Reading side-chain swaps in a minibinder

The target is a DUF4160 domain-containing protein from Hyphomicrobiales.

Target sequence: MPTVLRWRGYRFFWYRYDAIEPAHVHVFKDGAECKIWLHDLSVAFNHGHSSKALRALIEKTKEQQVHLLGVWNDQFGE

Starting binder sequence: SARKELLRELRGVFRRLLARLEAGEDVTLEEVFAARARADIAAKPRGQAEVMTRIAMPDVELKKKADEGKATREDMIRFAREVIEVFERELRE

Every structure here, and every verdict on whether a swap strengthens, weakens or preserves binding, is computed rather than measured.

Variant 1. The binder takes three swaps: aspartate 40 to asparagine in helix 2, and threonine 53 to phenylalanine and valine 60 to methionine in helix 3. In the starting design, our first reference, Asp40 forms a salt bridge with target Lys35, rests against Trp37 and lies near the like-charged Glu21. Thr53 touches target Phe45, and Val60 touches target Tyr15, Glu33 and Phe45. At a glance, the prediction is that the trio hurts binding badly. No reliable bound arrangement emerges, so there are no new contacts to read. Losing a charge or crowding Phe45 could be responsible, but the swaps cannot be separated.

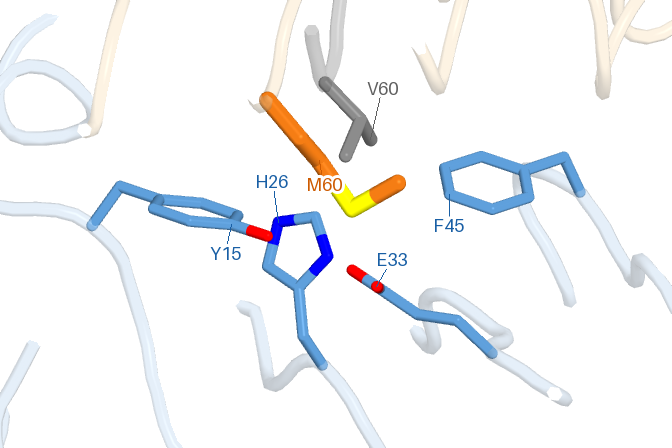
Valine 60 to methionine, with the old side chain gray, the new one orange, and target Tyr15, His26, Glu33 and Phe45 blue. Throughout, dashed lines are the polar contacts of just the one model drawn; a bond that most other predictions lack is treated as absent in the text.

Variant 2. Swapping binder aspartate 40 to arginine reverses the charge facing target Lys35 and Trp37. The predicted effect is unfavorable for binding. The binder shifts, and Arg40 lies against target Pro22, which binder Ile41 no longer touches. Salt bridges form from binder Arg36 to target Glu21 and from binder Lys64 to target Glu33, while the one from binder Lys44 to the target's own Asp40 breaks. A positive side chain probably sits poorly beside Lys35.

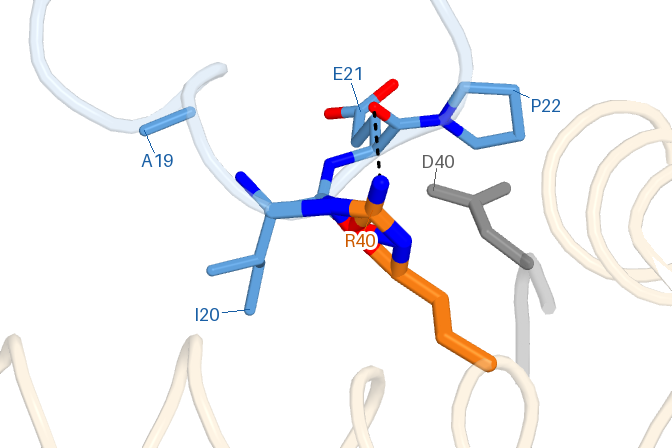
Aspartate 40 to arginine near target Ala19, Ile20, Glu21 and Pro22, with the old binder laid onto the new pose.

Variant 3. The swap is methionine 52 to valine, at a helix 3 position with no lasting target contact. Afterward, the binder is predicted to hold the target about as tightly as the reference does. Valine makes no lasting contact either, which likely explains the indifference. The swap is not kept.

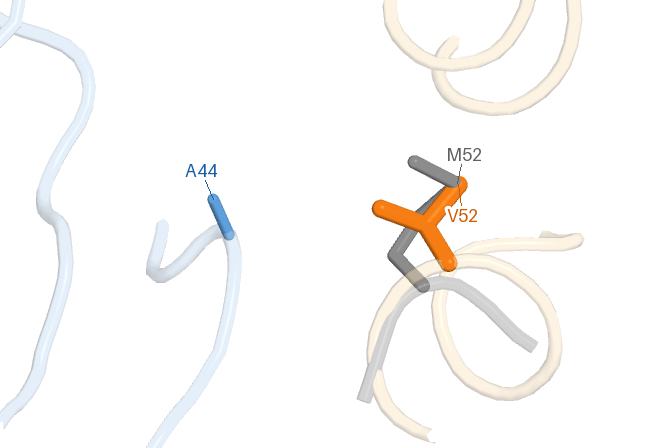
Methionine 52 to valine, shown with target Ala44.

Variant 4. This combines aspartate 40 to glutamate, proline 58 to alanine and aspartate 67 to glutamate. Binder Asp40 faces target Lys35 and Trp37. In helix 3, Pro58 has no steady partner, while Asp67 touches target Met1, Tyr15 and Arg16 and hydrogen-bonds to the Arg16 backbone. The combined change is computed to be neutral for binding, and the reference stands. Both glutamates keep the old contacts, and Glu67 adds target Tyr17 and a backbone hydrogen bond to Arg16. Binder Arg36 pairs with target Glu21 but nears Lys35, and binder Val60 leaves target Phe45. Gains and losses may be cancelling.

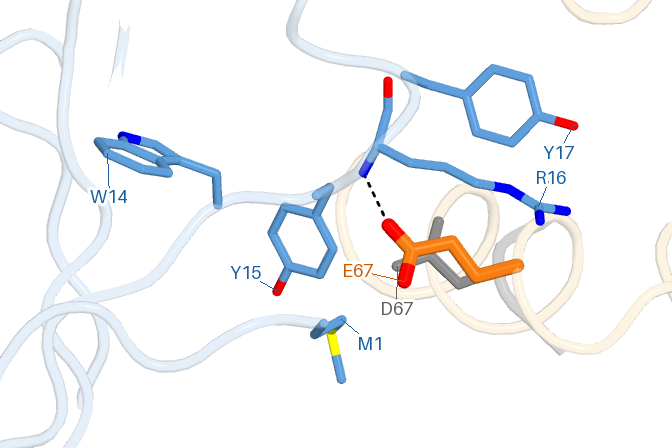
Aspartate 67 to glutamate among target Met1, Trp14, Tyr15, Arg16 and Tyr17.

Variant 5. Binder aspartate 40 to glutamate now comes alone, lengthening the acid beside target Lys35, Trp37 and Glu21 by one carbon. For this variant, the interface is predicted to bind far better, and it becomes the reference. Glu40 still lies against Trp37 but neither sits close to Glu21 nor pairs with Lys35, and binder Arg36 nears that lysine. The longer chain may ease repulsion from Glu21, though the contacts hardly explain so large a gain. By comparison, the other two swaps in variant 4 seem, between them, to have erased this benefit.

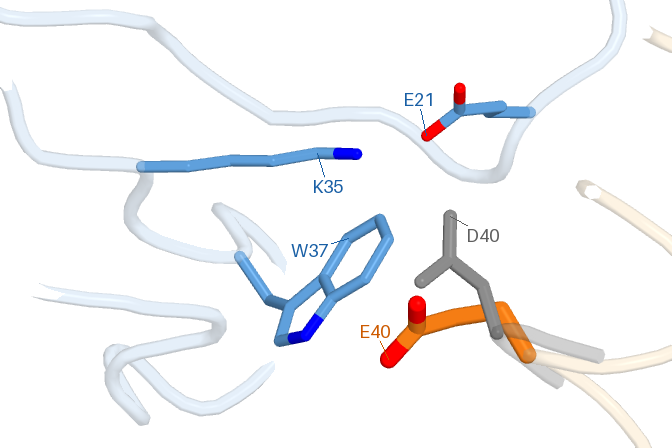
Aspartate 40 to glutamate beside target Glu21, Lys35 and Trp37.

Variant 6. The swaps are lysine 44 to histidine in helix 2 and lysine 63 to arginine in helix 3. Lys44 forms a salt bridge with target Asp40 and a hydrogen bond with Ser42. Lys63 lies against target Tyr15 and pairs with Asp18 and Glu21, close to Lys35. On a quick reading of the prediction, the pair hurts binding severely. His44 merely touches Ser42, losing both polar links. Arg63 keeps its salt bridges and Tyr15, but binder Ala37 loses target Ile20 and binder Val60 loses Tyr15. Either the shorter, mostly neutral histidine or the bulkier arginine could be costly.

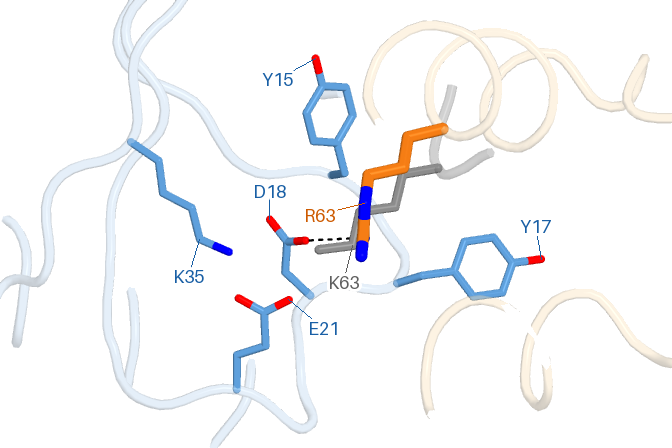
Lysine 63 to arginine among target Tyr15, Tyr17, Asp18, Glu21 and Lys35.

Variant 7. Here leucine 29 to glutamate accompanies lysine 63 to arginine. Leu29, in helix 2, touches target Tyr17, and Lys63 engages target Tyr15, Asp18 and Glu21. The computed effect is strongly unfavorable for binding. Glu29 keeps Tyr17, hydrogen-bonds to it and gains a salt bridge with target Arg16. Arg63 behaves as before, and the same contacts of binder Ala37 and Val60 disappear. The repetition suggests that arginine's broad head disturbs nearby packing, although this swap is never tested alone.

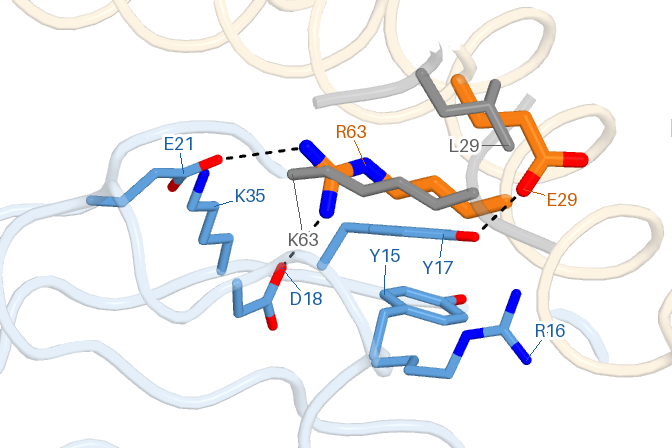
Lysine 63 to arginine and leucine 29 to glutamate, with target Tyr15, Arg16, Tyr17, Asp18, Glu21 and Lys35.

Variant 8. Lysine 44 to leucine replaces the binder's partner for target Asp40 and Ser42 with a hydrocarbon. After this swap, the binder is expected to hold the target more loosely than the reference does. Leu44 settles against target Trp37, and binder Thr53 gains a hydrogen bond to the backbone of target Ala44. These apparently do not repay the loss of lysine's salt bridge and hydrogen bond.

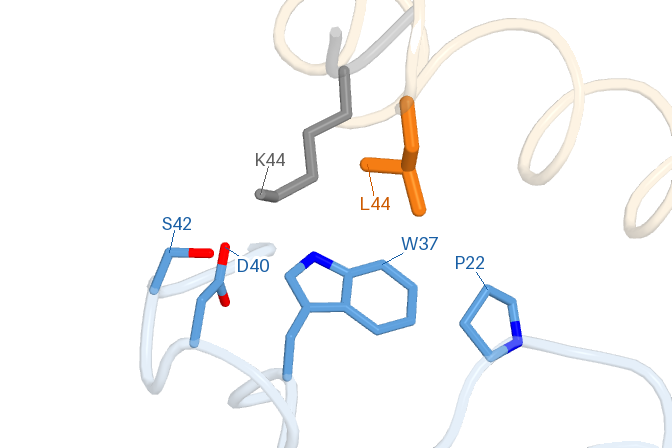
Lysine 44 to leucine near target Pro22, Trp37, Asp40 and Ser42.

Variant 9. The swaps are lysine 44 to threonine, methionine 76 to leucine and valine 86 to aspartate. Lys44 reaches target Asp40 and Ser42, while the other two sit in helix 4 without steady target contacts. The change is predicted to hurt binding greatly. Thr44 touches target Trp37 and Ser42 but cannot form a salt bridge. Binder Glu40 leaves Trp37 and pairs with target Lys35, and binder Glu30 replaces Ala37 against target Ile20. Losing lysine probably contributes, and aspartate, a poor helix former, may also unsettle helix 4.

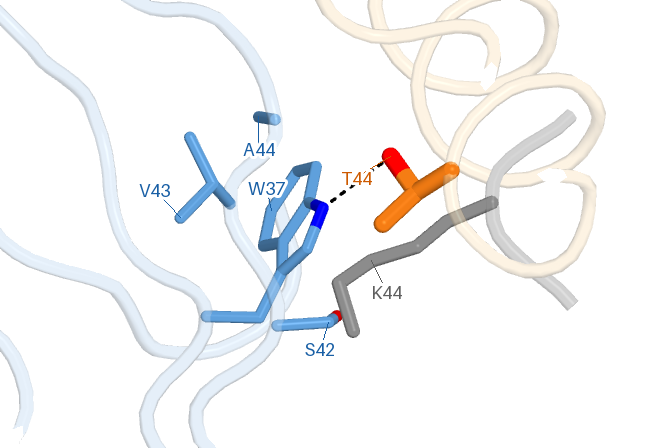
Lysine 44 to threonine near target Trp37, Ser42, Val43 and Ala44, with the old binder laid onto the new pose.

Variant 10. Binder glutamate 40 to leucine removes the charge from the side chain resting on target Trp37. For this variant, the modelled interface binds far worse. Leu40 still touches Trp37, so the contacts do not explain the drop. Covering the ring is evidently not enough, and the acid may benefit from nearby target Lys35 even without a steady salt bridge.

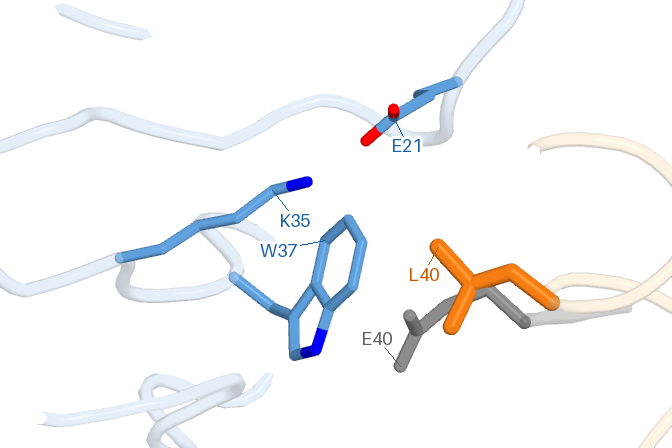
Glutamate 40 to leucine beside target Glu21, Lys35 and Trp37.

Variant 11. This joins phenylalanine 33 to valine and arginine 36 to proline in helix 2 with alanine 56 to isoleucine in helix 3. Phe33 touches target Tyr17, Arg36 lies near target Lys35, and Ala56 meets target Phe45. In brief, the set is predicted to hurt binding badly. The binder cannot be placed with confidence, so any reason is conjecture. Proline may disrupt the helix, valine offers Tyr17 less surface, and isoleucine may crowd Phe45.

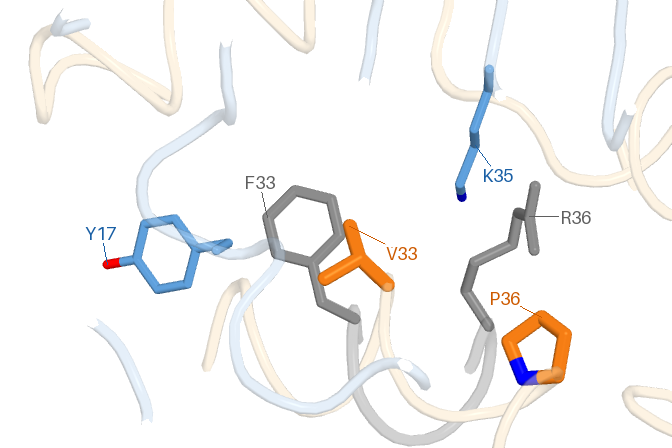
Phenylalanine 33 to valine and arginine 36 to proline, with target Tyr17 and Lys35 and the variant laid onto the earlier design's pose.

Variant 12. Arginine 36 to glutamate and glutamate 40 to arginine exchange two binder charges a helical turn apart. Arg36 lies near target Lys35, and Glu40 rests on target Trp37. The predicted effect is unfavorable for binding. Glu36 finds no steady partner, while Arg40 keeps Trp37 but brings its positive charge close to Lys35. As in variant 2, binder Ile41 loses target Pro22 and binder Lys44 loses target Asp40, suggesting that arginine at 40 disturbs its neighbors. New contacts from binder Glu30 and Lys63 to target Tyr17 do not appear to compensate.

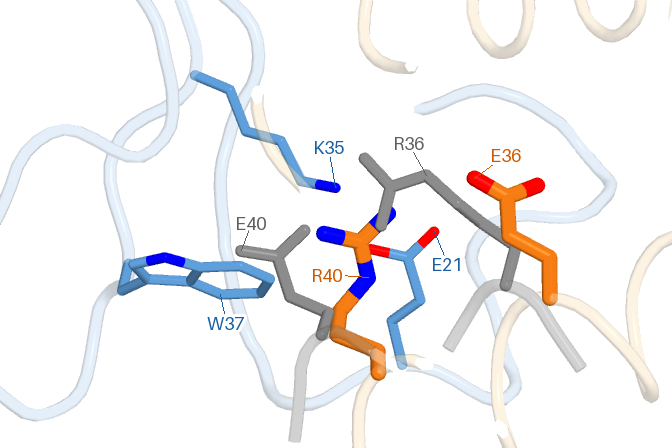
Glutamate 40 to arginine and arginine 36 to glutamate, with target Glu21, Lys35 and Trp37.

Variant 13. The swaps are arginine 36 to tyrosine and proline 45 to alanine in helix 2, and glutamate 61 to lysine in helix 3. Arg36 sits near the like-charged target Lys35, and the others have no lasting target contact. After these swaps, the binder is predicted to hold on more tightly, and this becomes the reference. Tyr36 only grazes target Glu21, which binder Ala37 stops packing against. Binder Glu40 pairs with Lys35, near Glu21, but that also happens in variants 6, 7 and 9, so it is a weak explanation. Removing arginine's repulsion or steadying the helix with alanine may help, but no single swap can be credited.

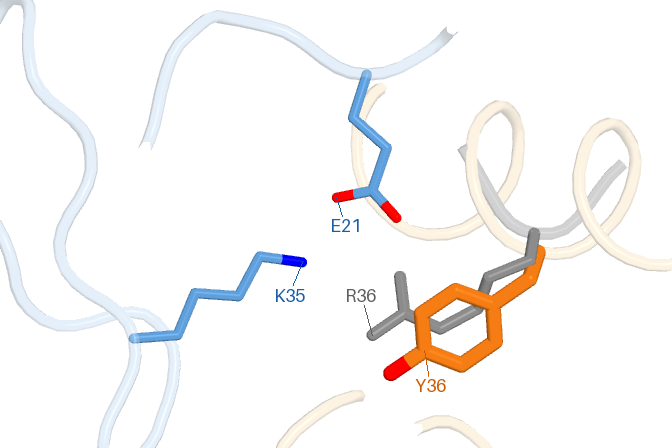
Arginine 36 to tyrosine beside target Glu21 and Lys35.

Variant 14. Alanine 19 to serine in helix 1 comes with proline 58 to alanine in helix 3. Neither old residue steadily touches the target. The change is computed to help binding, and both swaps enter the reference. The new residues make no steady contact either, so the interface offers no explanation. Replacing proline restores a backbone hydrogen-bond donor and may firm up helix 3, though serine's share is unknown.

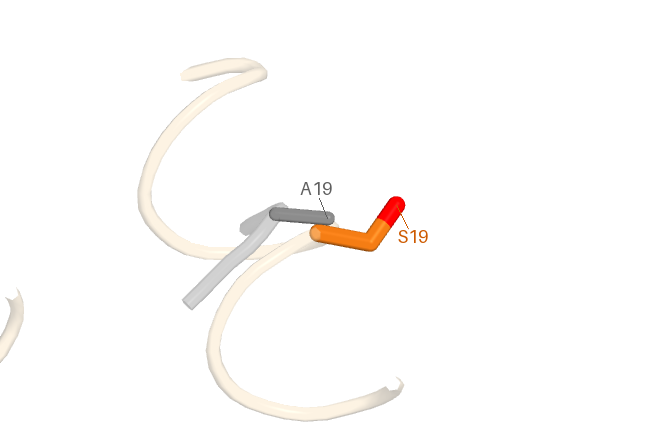
Alanine 19 to serine, with no target residue close enough to be drawn.

Variant 15. The swaps are alanine 37 to leucine, glutamate 40 to valine and alanine 66 to threonine. In helix 2, Ala37 brushes target Ile20 and Glu21, and Glu40 engages target Lys35 and Trp37. In helix 3, Ala66 meets target Tyr17. For this variant, the interface is predicted to bind far worse. No trustworthy arrangement of the complex results. Losing the acid would fit variant 10, and enlarging two alanines that face the target may add crowding.

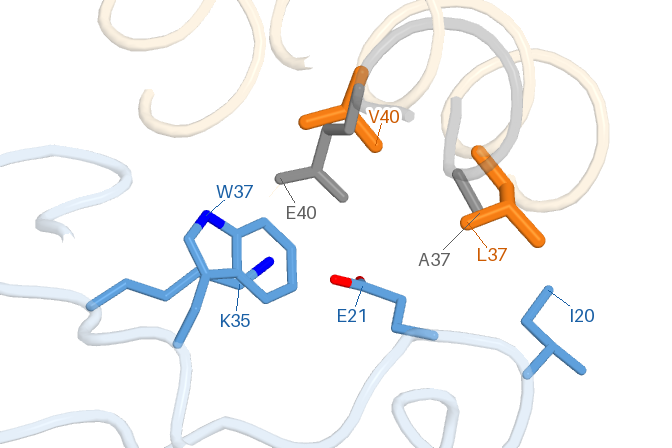
Alanine 37 to leucine and glutamate 40 to valine, with target Ile20, Glu21, Lys35 and Trp37.

Variant 16. Helix 2 takes glutamate 40 to arginine, isoleucine 41 to serine and lysine 44 to methionine. Glu40 engages target Lys35 and Trp37, Ile41 touches target Pro22, and Lys44 reaches target Trp37, Asp40 and Ser42. Read quickly, the prediction says these swaps hurt binding severely. Arg40 lies against Pro22 and Trp37, while Ser41 and Met44 lose touch with the target. Binder Lys64 gains a salt bridge to target Glu33 and binder Ala37 meets target Ile20, but the lost charge pairs of helix 2 probably matter more.

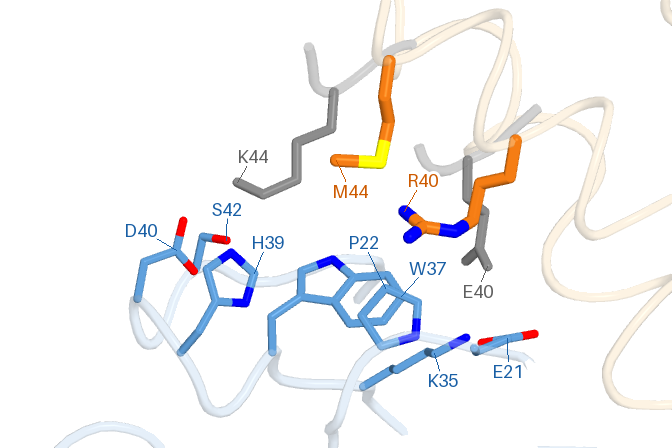
Glutamate 40 to arginine and lysine 44 to methionine, with target residues including Pro22, Lys35, Trp37, Asp40 and Ser42.

The best design overall is variant 14, which has a confidently modelled interface and is predicted to bind far better than the start. It carries alanine 19 to serine, arginine 36 to tyrosine, aspartate 40 to glutamate, proline 45 to alanine, proline 58 to alanine and glutamate 61 to lysine.

Final binder sequence: SARKELLRELRGVFRRLLSRLEAGEDVTLEEVFAAYARAEIAAKARGQAEVMTRIAMADVKLKKKADEGKATREDMIRFAREVIEVFERELRE

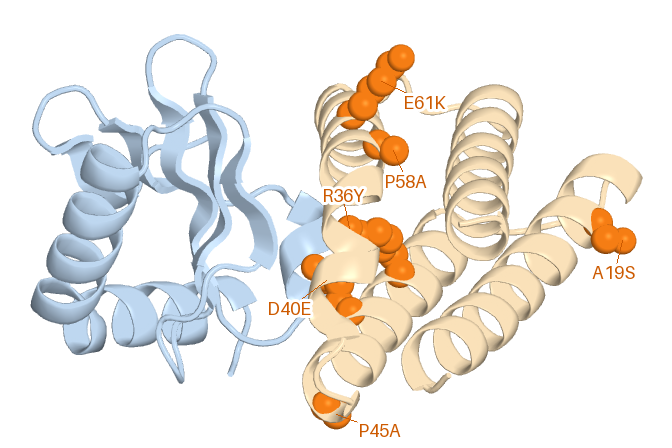
The whole final complex, with the target pale blue, the binder pale orange and the side chains that differ from the start as orange spheres.

For this target, the predictions favor an interface carried by binder helices 2 and 3. The clearest preference is glutamate at binder position 40, beside target Trp37 and Lys35, where it outperforms both aspartate and leucine. Position 44 favors lysine, whose length and charge suit target Asp40 and Ser42. On the weaker evidence of combined swaps, position 63 favors lysine against target Asp18 and Glu21, and position 67 favors aspartate against the backbone of target Arg16.

Around these charges, binder Leu29, Glu30, Phe33 and Ala66 gather on target Tyr17, Ile41 meets target Pro22, and Ala56, Met57, Val60 and Lys64 between them cover target Phe45, His47 and Tyr15. None is swapped alone, so keeping this largely nonpolar packing is a cautious default. The predictions also favor designs with alanine replacing the helical prolines and an uncharged tyrosine at 36, though these come in groups. They disfavor arginine or a hydrocarbon at binder position 40, loss of the charge at 44 and, more tentatively, extra bulk where the binder already lies close to the target.